# Refining a helical minibinder against a tetracycline repressor-like domain

The starting design is an 86-residue minibinder that lays two helices against a largely helical surface of its target, the tetracycline repressor-like C-terminal domain-containing protein from Actinomycetes.

Target sequence: MRSKCAAQGTGDVVADLREVMTKAVDLLGRPPWGPLYQALIGEAQHDPEVAAALNRRFIEPQAADTLTRLKAAKDRGELAGDFDIDLAFDILSGPLYYRLLITQQPITYDYIDRVLRAVFAGMSPRSGMSTT

Starting design: MSKKEIKKILEEKRMEILYEMKELLDKLIALLAMLRKLRSSDDEDDDEDPEKSEEKKKEIKEEVFEIIDESEGLVKKWKIIMKLLD

Predicted structure:
Amino acid sequence: MRSKCAAQGTGDVVADLREVMTKAVDLLGRPPWGPLYQALIGEAQHDPEVAAALNRRFIEPQAADTLTRLKAAKDRGELAGDFDIDLAFDILSGPLYYRLLITQQPITYDYIDRVLRAVFAGMSPRSGMSTT
Amino acid sequence: MSKKEIKKILEEKRMEILYEMKELLDKLIALLAMLRKLRSSDDEDDDEDPEKSEEKKKEIKEEVFEIIDESEGLVKKWKIIMKLLD
């Protein structure tokens, strides 16, 4: 029987992250959650206690899910050993919050697909990039 | 209980969560509008009592924390229901 760690990962980091980001679209891109997050983030700029509560209750748990999947993919060898997980998380998350807070453009499933493709464009063996 | 009956119950629970979230959002927007007005009054030379203004702000902020807590609970329930409906 395969180990639980191997069974937990699908062996495809992009598919794992798409699952997480699809849920983020359903929360951030839809009423009533999107407007609620927008309002709370706005108040957090005025009040550190609100910022701390929002971070503990929403931001950290959602970030942990994404970071756990990125770490698992790195442990499986799907990502280079020097892959910058923290930067990847910021690049994956940033476009969602940019649309939520700044442009107020729609956050859609197509948009997260484009974000994922941009972040992982060099993962294909045929399209791999030289480090030089 | 049949798979069809379970799915119906889960869809009803999903709709209840969305309704509760909408109520929290409406309350939050009203609370933040009140905070904005209190902050504007503090910047103006009004005759309003500063101690009562700060107490009102504190009461509103406590309601905002309650909304954060309730929303966290609803997000957890939402994630469970969506996984079971998959």
């Amino acid at each position: 029987m395969r180990s639980k760690c191997a069974a937990q990962g699908t062996g495809d980091v992009v598919a794992d992250l798409r699952e997480v980001m699809t849920k983020a679209v359903d929360l951030l891109g839809r009423p009533p959650w999107g407007p609620l997050y927008q309002a709370l983030i706005g108040e957090a700029q005025h009040d550190p206690e609100v910022a701390a509560a929002l971070n503990r209750r929403f931001i950290e748990p959602q970030a942990a899910d994404t970071l756990t999947r990125l770490k698992a993919a790195k442990d499986r060898g799907e990502l280079a050993g020097d892959f910058d997980i923290d930067l990847a998380f910021d690049i994956l998350s940033g476009p969602l919050y940019y649309r939520l807070l700044i442009t107020q453009q729609p956050i859609t499933y197509d948009y997260i697909d484009r974000v994922l493709r941009a972040v992982f464009a060099g993962m294909s063996p045929r399209s791999g990039m030289s480090t030089t | 209980m049949s798979k069809k009956e379970i799915k119906k119950i889960l869809e009803e629970k999903r709709m209840e969560i969305l309704y509760e979230m909408k109520e929290l959002l409406d309350k939050l927007i009203a609370l933040l509008a009140m905070l904005r007005k209190l902050r504007s009054s503090d910047d103006e030379d009004d005759d309003e009592d500063p101690e009562k203004s700060e107490e009102k702000k504190k009461e509103i902020k406590e309601e905002v924390f309650e909304i954060i807590d309730e929303s966290e609970g609803l997000v957890k329930k939402w994630k469970i229901i969506m996984k079971l409906l998959d």

On the binder's first helix, M21, L25, L28 and L32 follow a mostly nonpolar strip of the target running from P32 and W33 through L36, A39 and L40, while the binder's R39 forms a salt bridge with target E43. On the second helix, F65, I68, S71 and V75 cover a surface that includes target V50, A53, F58 and W33. Binder K61 pairs with target D47 and E49, and binder D69 and E72 pair with target R57.

All structures and effects on binding described here come from a prediction model, not from laboratory measurement. Each step makes one or two replacements in the binder and is compared with the reference, the best design up to that point.

## The acidic patch at target D47 and E49

The first step, K61A, makes predicted binding much weaker. The lysine forms salt bridges with target D47 and E49, which alanine has neither the reach nor the charge to make. The model can no longer place the binder with confidence, suggesting that these ion pairs help to position it.

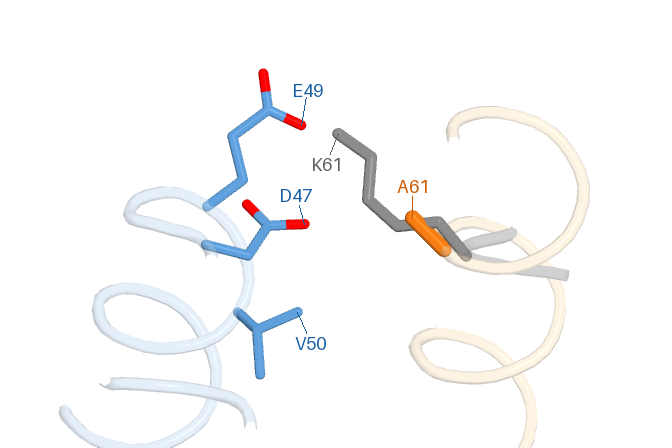
K61A beside target D47, E49 and V50, with the old side chain in gray, the new one in orange and target residues in blue. Throughout, dashed lines are the polar contacts of just the one model drawn; the text follows the consensus of the predictions, so the two can differ.

With K61E, computed binding also drops sharply, and again no reliable pose emerges. Glutamate restores some length but brings a negative charge to an acidic site. Both results point to a need for positive charge here, and the starting design remains the reference.

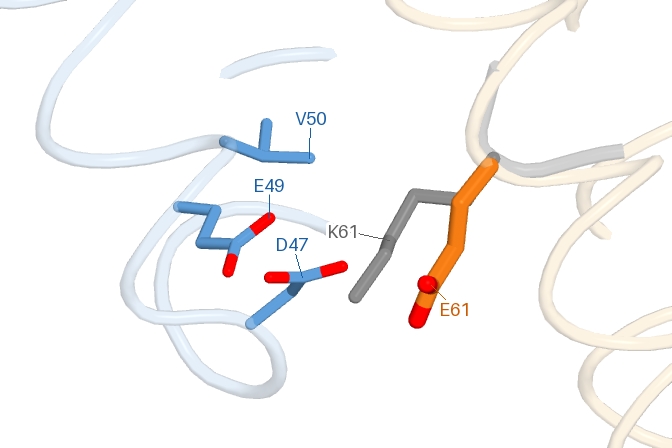
K61E with target D47, E49 and V50.

## The second helix and its neighbors

W78Y is predicted to be beneficial. The binder's tryptophan only grazes target L27, whereas tyrosine packs against target W33. The smaller aromatic ring probably settles more easily beside that indole. The design with Y78 becomes the reference.

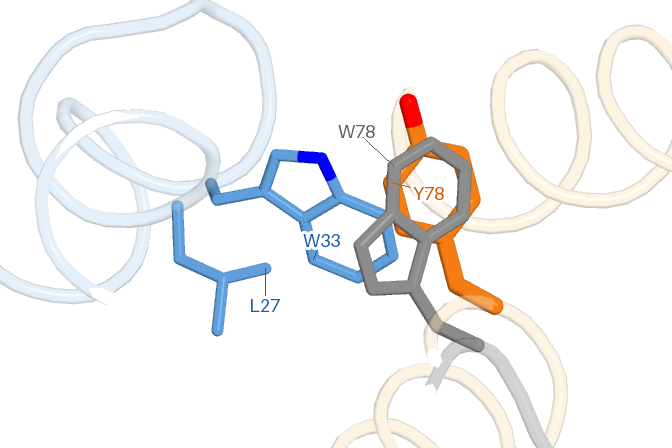
W78Y near target L27 and W33.

I68V is expected to reduce affinity greatly. Isoleucine rests on target L40, A53 and R57. Valine keeps L40 and touches F58 but loses the other partners, and binder E72 stops packing against target R57. Although only one carbon is removed, that seems enough to leave this central site underfilled.

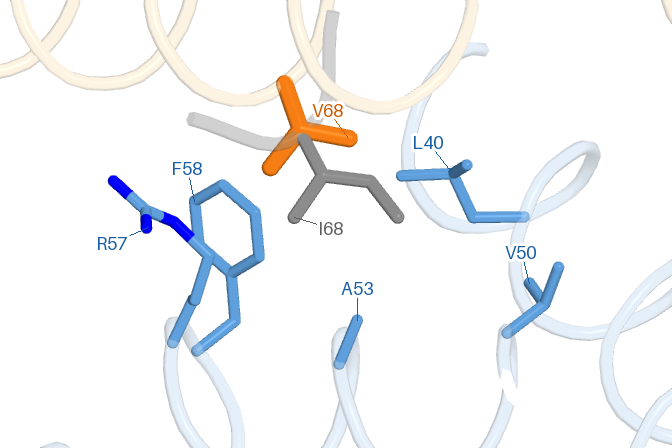
I68V among target L40, V50, A53, R57 and F58.

Next come R39K and F65N together, and the pair is far inferior by the score. In the reference, binder R39 pairs with target E43 and leans on H46, while binder F65 covers target E49, V50 and A53. The variant has no dependable pose. Lysine keeps the charge without arginine's flat guanidinium group, and asparagine gives up a broad nonpolar face, so either or both could be responsible.

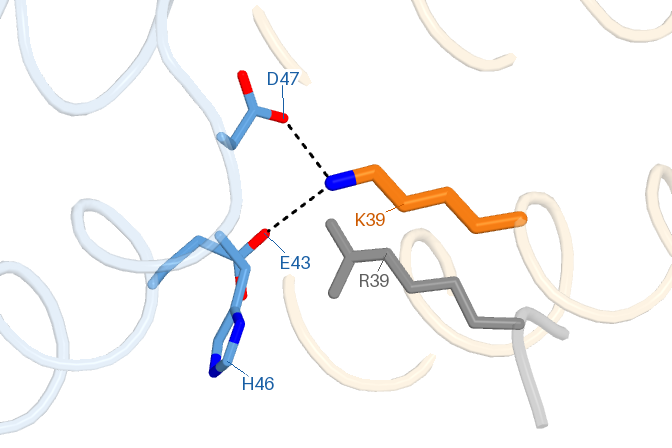
R39K with target E43, H46 and D47.

Computed binding goes down steeply with I67W. The isoleucine makes only marginal contact with target L36, and with tryptophan the model finds no convincing arrangement of the complex. The bulky ring may crowd the interface or the binder's own helices, so a lightly used position need not have room to spare.

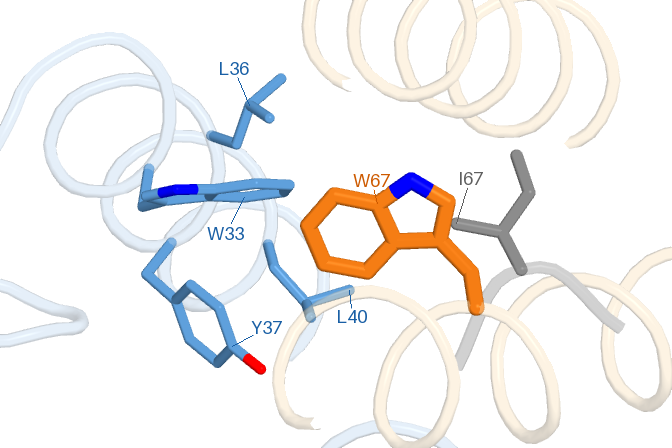
I67W near target W33, L36, Y37 and L40.

## Nonpolar contacts on both helices

Combining L25N with L74Q is predicted to be deleterious. Binder L25 lies across target P32, P35 and L36; asparagine retains L36 and hydrogen-bonds to its backbone, but loses the prolines. Binder L74 packs against target W33, which glutamine hardly reaches. Binder M21, L28 and I68 also lose some packing. The new hydrogen bond apparently cannot repay the lost nonpolar contact, though the cost cannot be divided between the replacements.

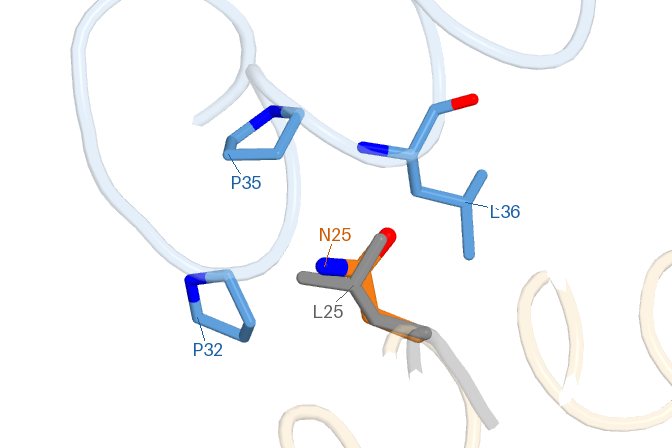
L25N beside target P32, P35 and L36.

F65Y leaves predicted binding about the same. Tyrosine still covers target V50 and A53, trading E49 for R57, while binder I68 picks up target L54 and binder D69 packs against target R57. Keeping the aromatic ring seems sufficient, and the added hydroxyl brings no clear gain. The reference keeps F65.

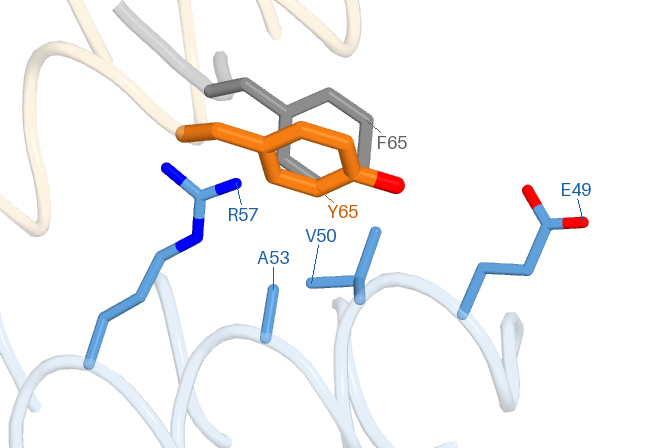
F65Y with target E49, V50, A53 and R57.

## The first helix along target P32 to E43

K22S is predicted to be neutral. Lysine and serine both merely brush target P32, so neither length nor charge appears to matter much at this peripheral position. K22 stays.

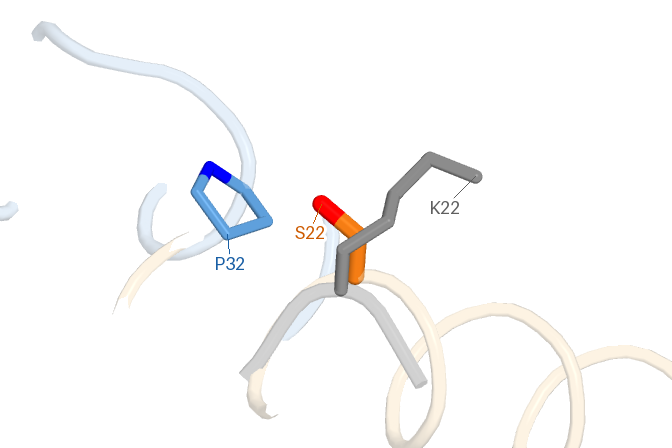
K22S near target P32.

With L32M, computed binding goes up. Leucine contacts target A39 and E43, while methionine in this model contacts only A39, so the local contacts do not explain the gain. Elsewhere, binder L18, V64 and S71 gain contact with target P32, V50 and W33, respectively. Binder I17 and L18 lose target W33, and binder M21 loses target L36. The flexible methionine may let the helices settle differently. M32 joins Y78 in the new reference.

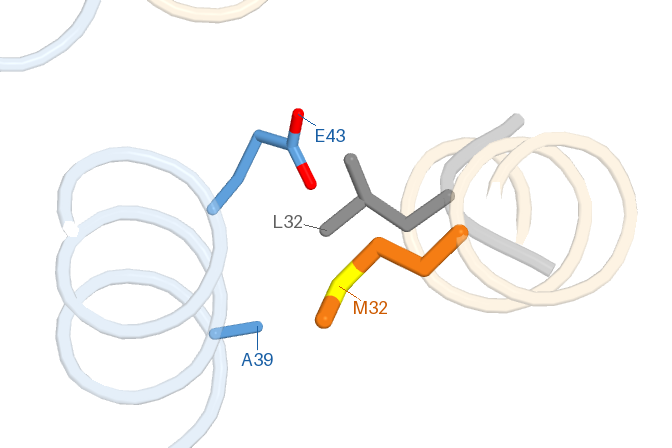
L32M beside target A39 and E43.

Predicted binding is much weaker for L24K. The leucine sits just within reach of target L36, and lysine makes no lasting contact with the target. Binder M32 gains target E43, but binder K61 and V64 lose their packing on target E49 and V50.

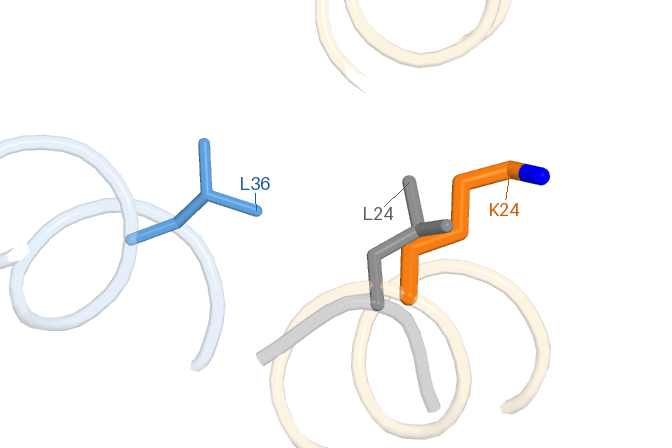
L24K near target L36.

The opposite charge, L24E, is likewise expected to reduce affinity greatly. Glutamate skims target L36 just as leucine does, so the contacts offer little explanation. Since both charges fare badly, position 24 probably needs to be nonpolar, perhaps to support the binder's own core. The reference retains leucine.

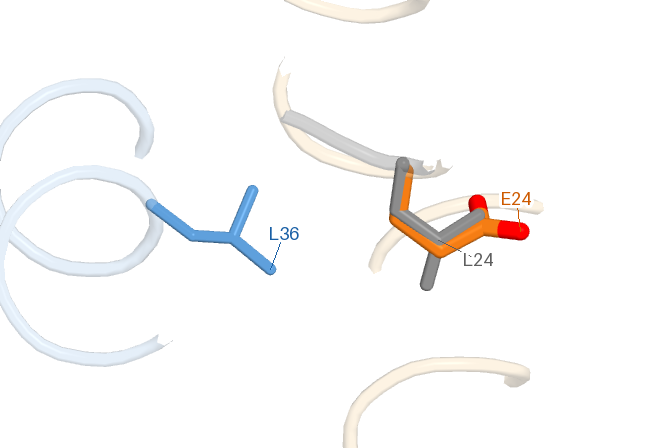
L24E near target L36.

L35P is inferior by the score. Leucine lightly touches target E43, and proline has no consistent partner. Binder M82 gains target D26, but binder L28, R39 and K61 lose packing on target L36, H46 and D47, respectively. Proline cannot donate a backbone hydrogen bond, so a distorted first helix could account for these scattered losses.

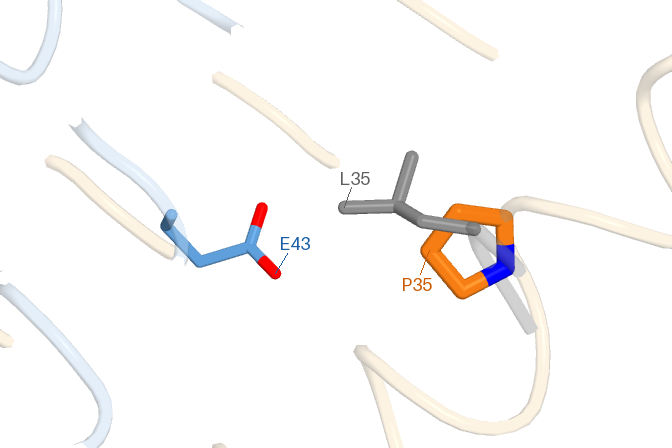
L35P beside target E43.

## Around target R57 and F58

I68F is predicted to be strongly deleterious. In the current reference, isoleucine fits among target L40, A53, L54 and R57; with phenylalanine, the binder's placement becomes uncertain. Taken with the valine result, this suggests a site with narrow limits on size and shape.

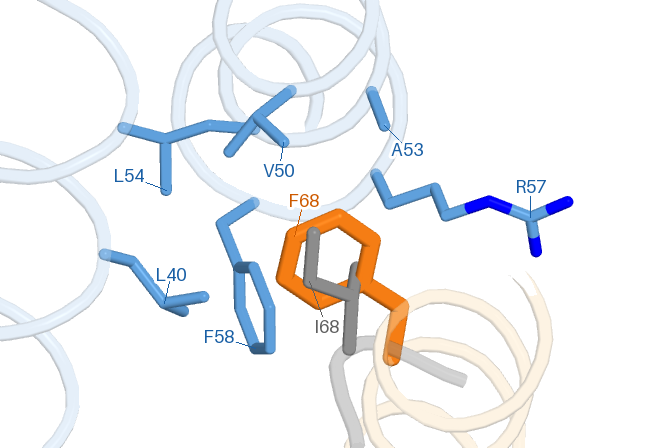
I68F among target L40, V50, A53, L54, R57 and F58.

When E72I and M82Y are made together, computed binding falls a long way. Isoleucine preserves the glutamate's packing on target R57 and F58 but cannot form its salt bridge with R57. At position 82, a faint contact with target D26 gives way to an equally faint one with R30. Packing also shifts around binder L18, L35, K61 and V64. The lost ion pair is a plausible cause, although this step does not isolate it.

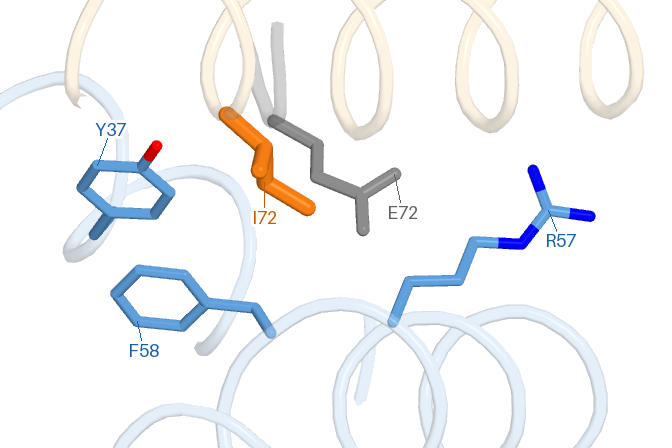
E72I with target Y37, R57 and F58.

## Around target P32 and W33

L18I makes predicted binding far weaker. Both isomers pack against target P32, so the contacts do not account for the difference. Isoleucine branches closer to the backbone, which may suit this helical position less well.

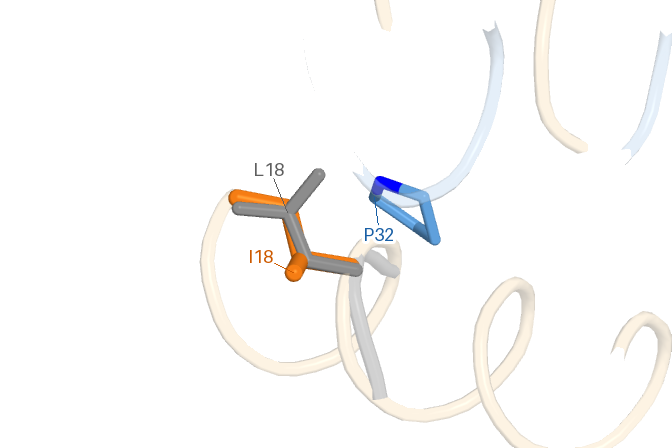
L18I beside target P32.

The pairing of V75M and D86N is expected to enhance affinity. Valine contacts target W33 and F58, and the longer methionine keeps both while reaching Y37. Binder I17 and L18 regain target W33, and binder M21 regains target L36, although binder L28, V64 and S71 lose some packing. Residue 86, at the binder's end, has no stable target contact in either form. Better filling of the aromatic cluster is the likelier explanation, but the removal of a negative charge could contribute. Both replacements enter the reference.

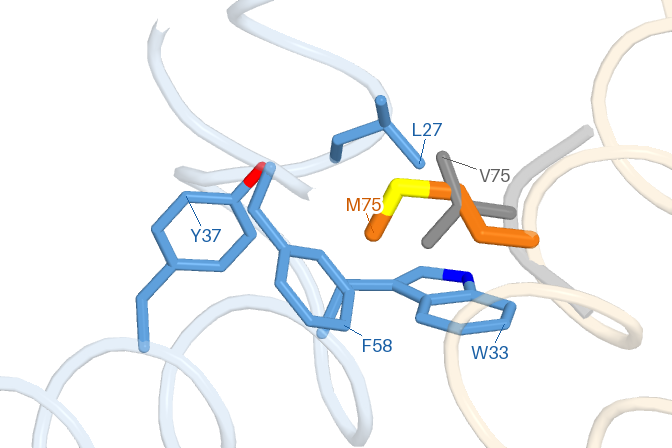
V75M among target L27, W33, Y37 and F58.

With L18F, computed binding goes down. Leucine now touches target P32 and W33, whereas phenylalanine lies against P31 and P32, away from the tryptophan. Binder I17, L25 and M32 also lose contact with target W33, P32 and L40, respectively. As with isoleucine, being nonpolar is not enough, and leucine's particular shape seems to matter.

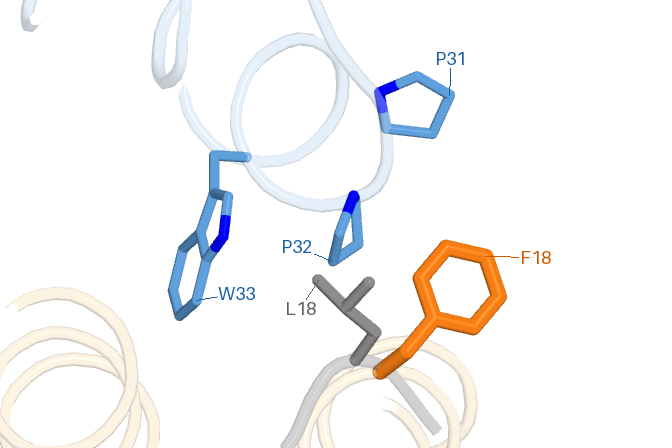
L18F near target P31, P32 and W33.

## The whole interface

The best design overall carries L32M, V75M, W78Y and D86N. Its predicted binding is much stronger than that of the starting design, and its interface is modelled with confidence.

Final design: MSKKEIKKILEEKRMEILYEMKELLDKLIALMAMLRKLRSSDDEDDDEDPEKSEEKKKEIKEEVFEIIDESEGLMKKYKIIMKLLN

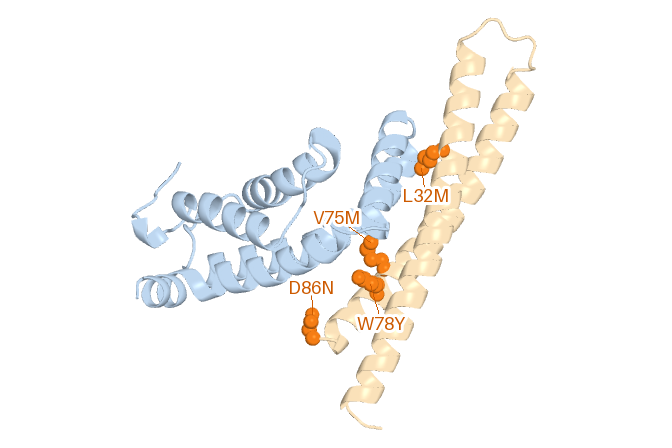
The final complex, with the target in pale blue, the binder in pale orange and the side chains that differ from the start as orange spheres.

The predictions favor a closely fitted nonpolar surface flanked by complementary charges. On the binder's first helix, I17, L18, M21, L25, L28 and M32 cover the target from P32 and W33 to L40 and E43, with leucine preferred at 18 and methionine at 32. On the second, position 68 calls for isoleucine, and 65 accepts phenylalanine or tyrosine. Tyrosine at 78 suits target W33, and methionine at 75 probably suits the cluster of target W33, Y37 and F58.

Among the charges, the clearest preference is for a positive side chain at binder position 61, facing target D47 and E49. The favored design also keeps binder R39 against target E43, and binder D69 and E72 against target R57, though their individual contributions are not established. The predictions argue against charge at binder position 24, proline at 35, tryptophan at 67, valine or phenylalanine at 68, and making 25 and 74 polar together. Several of these positions scarcely meet the target, so even side chains at the margin of the interface need care.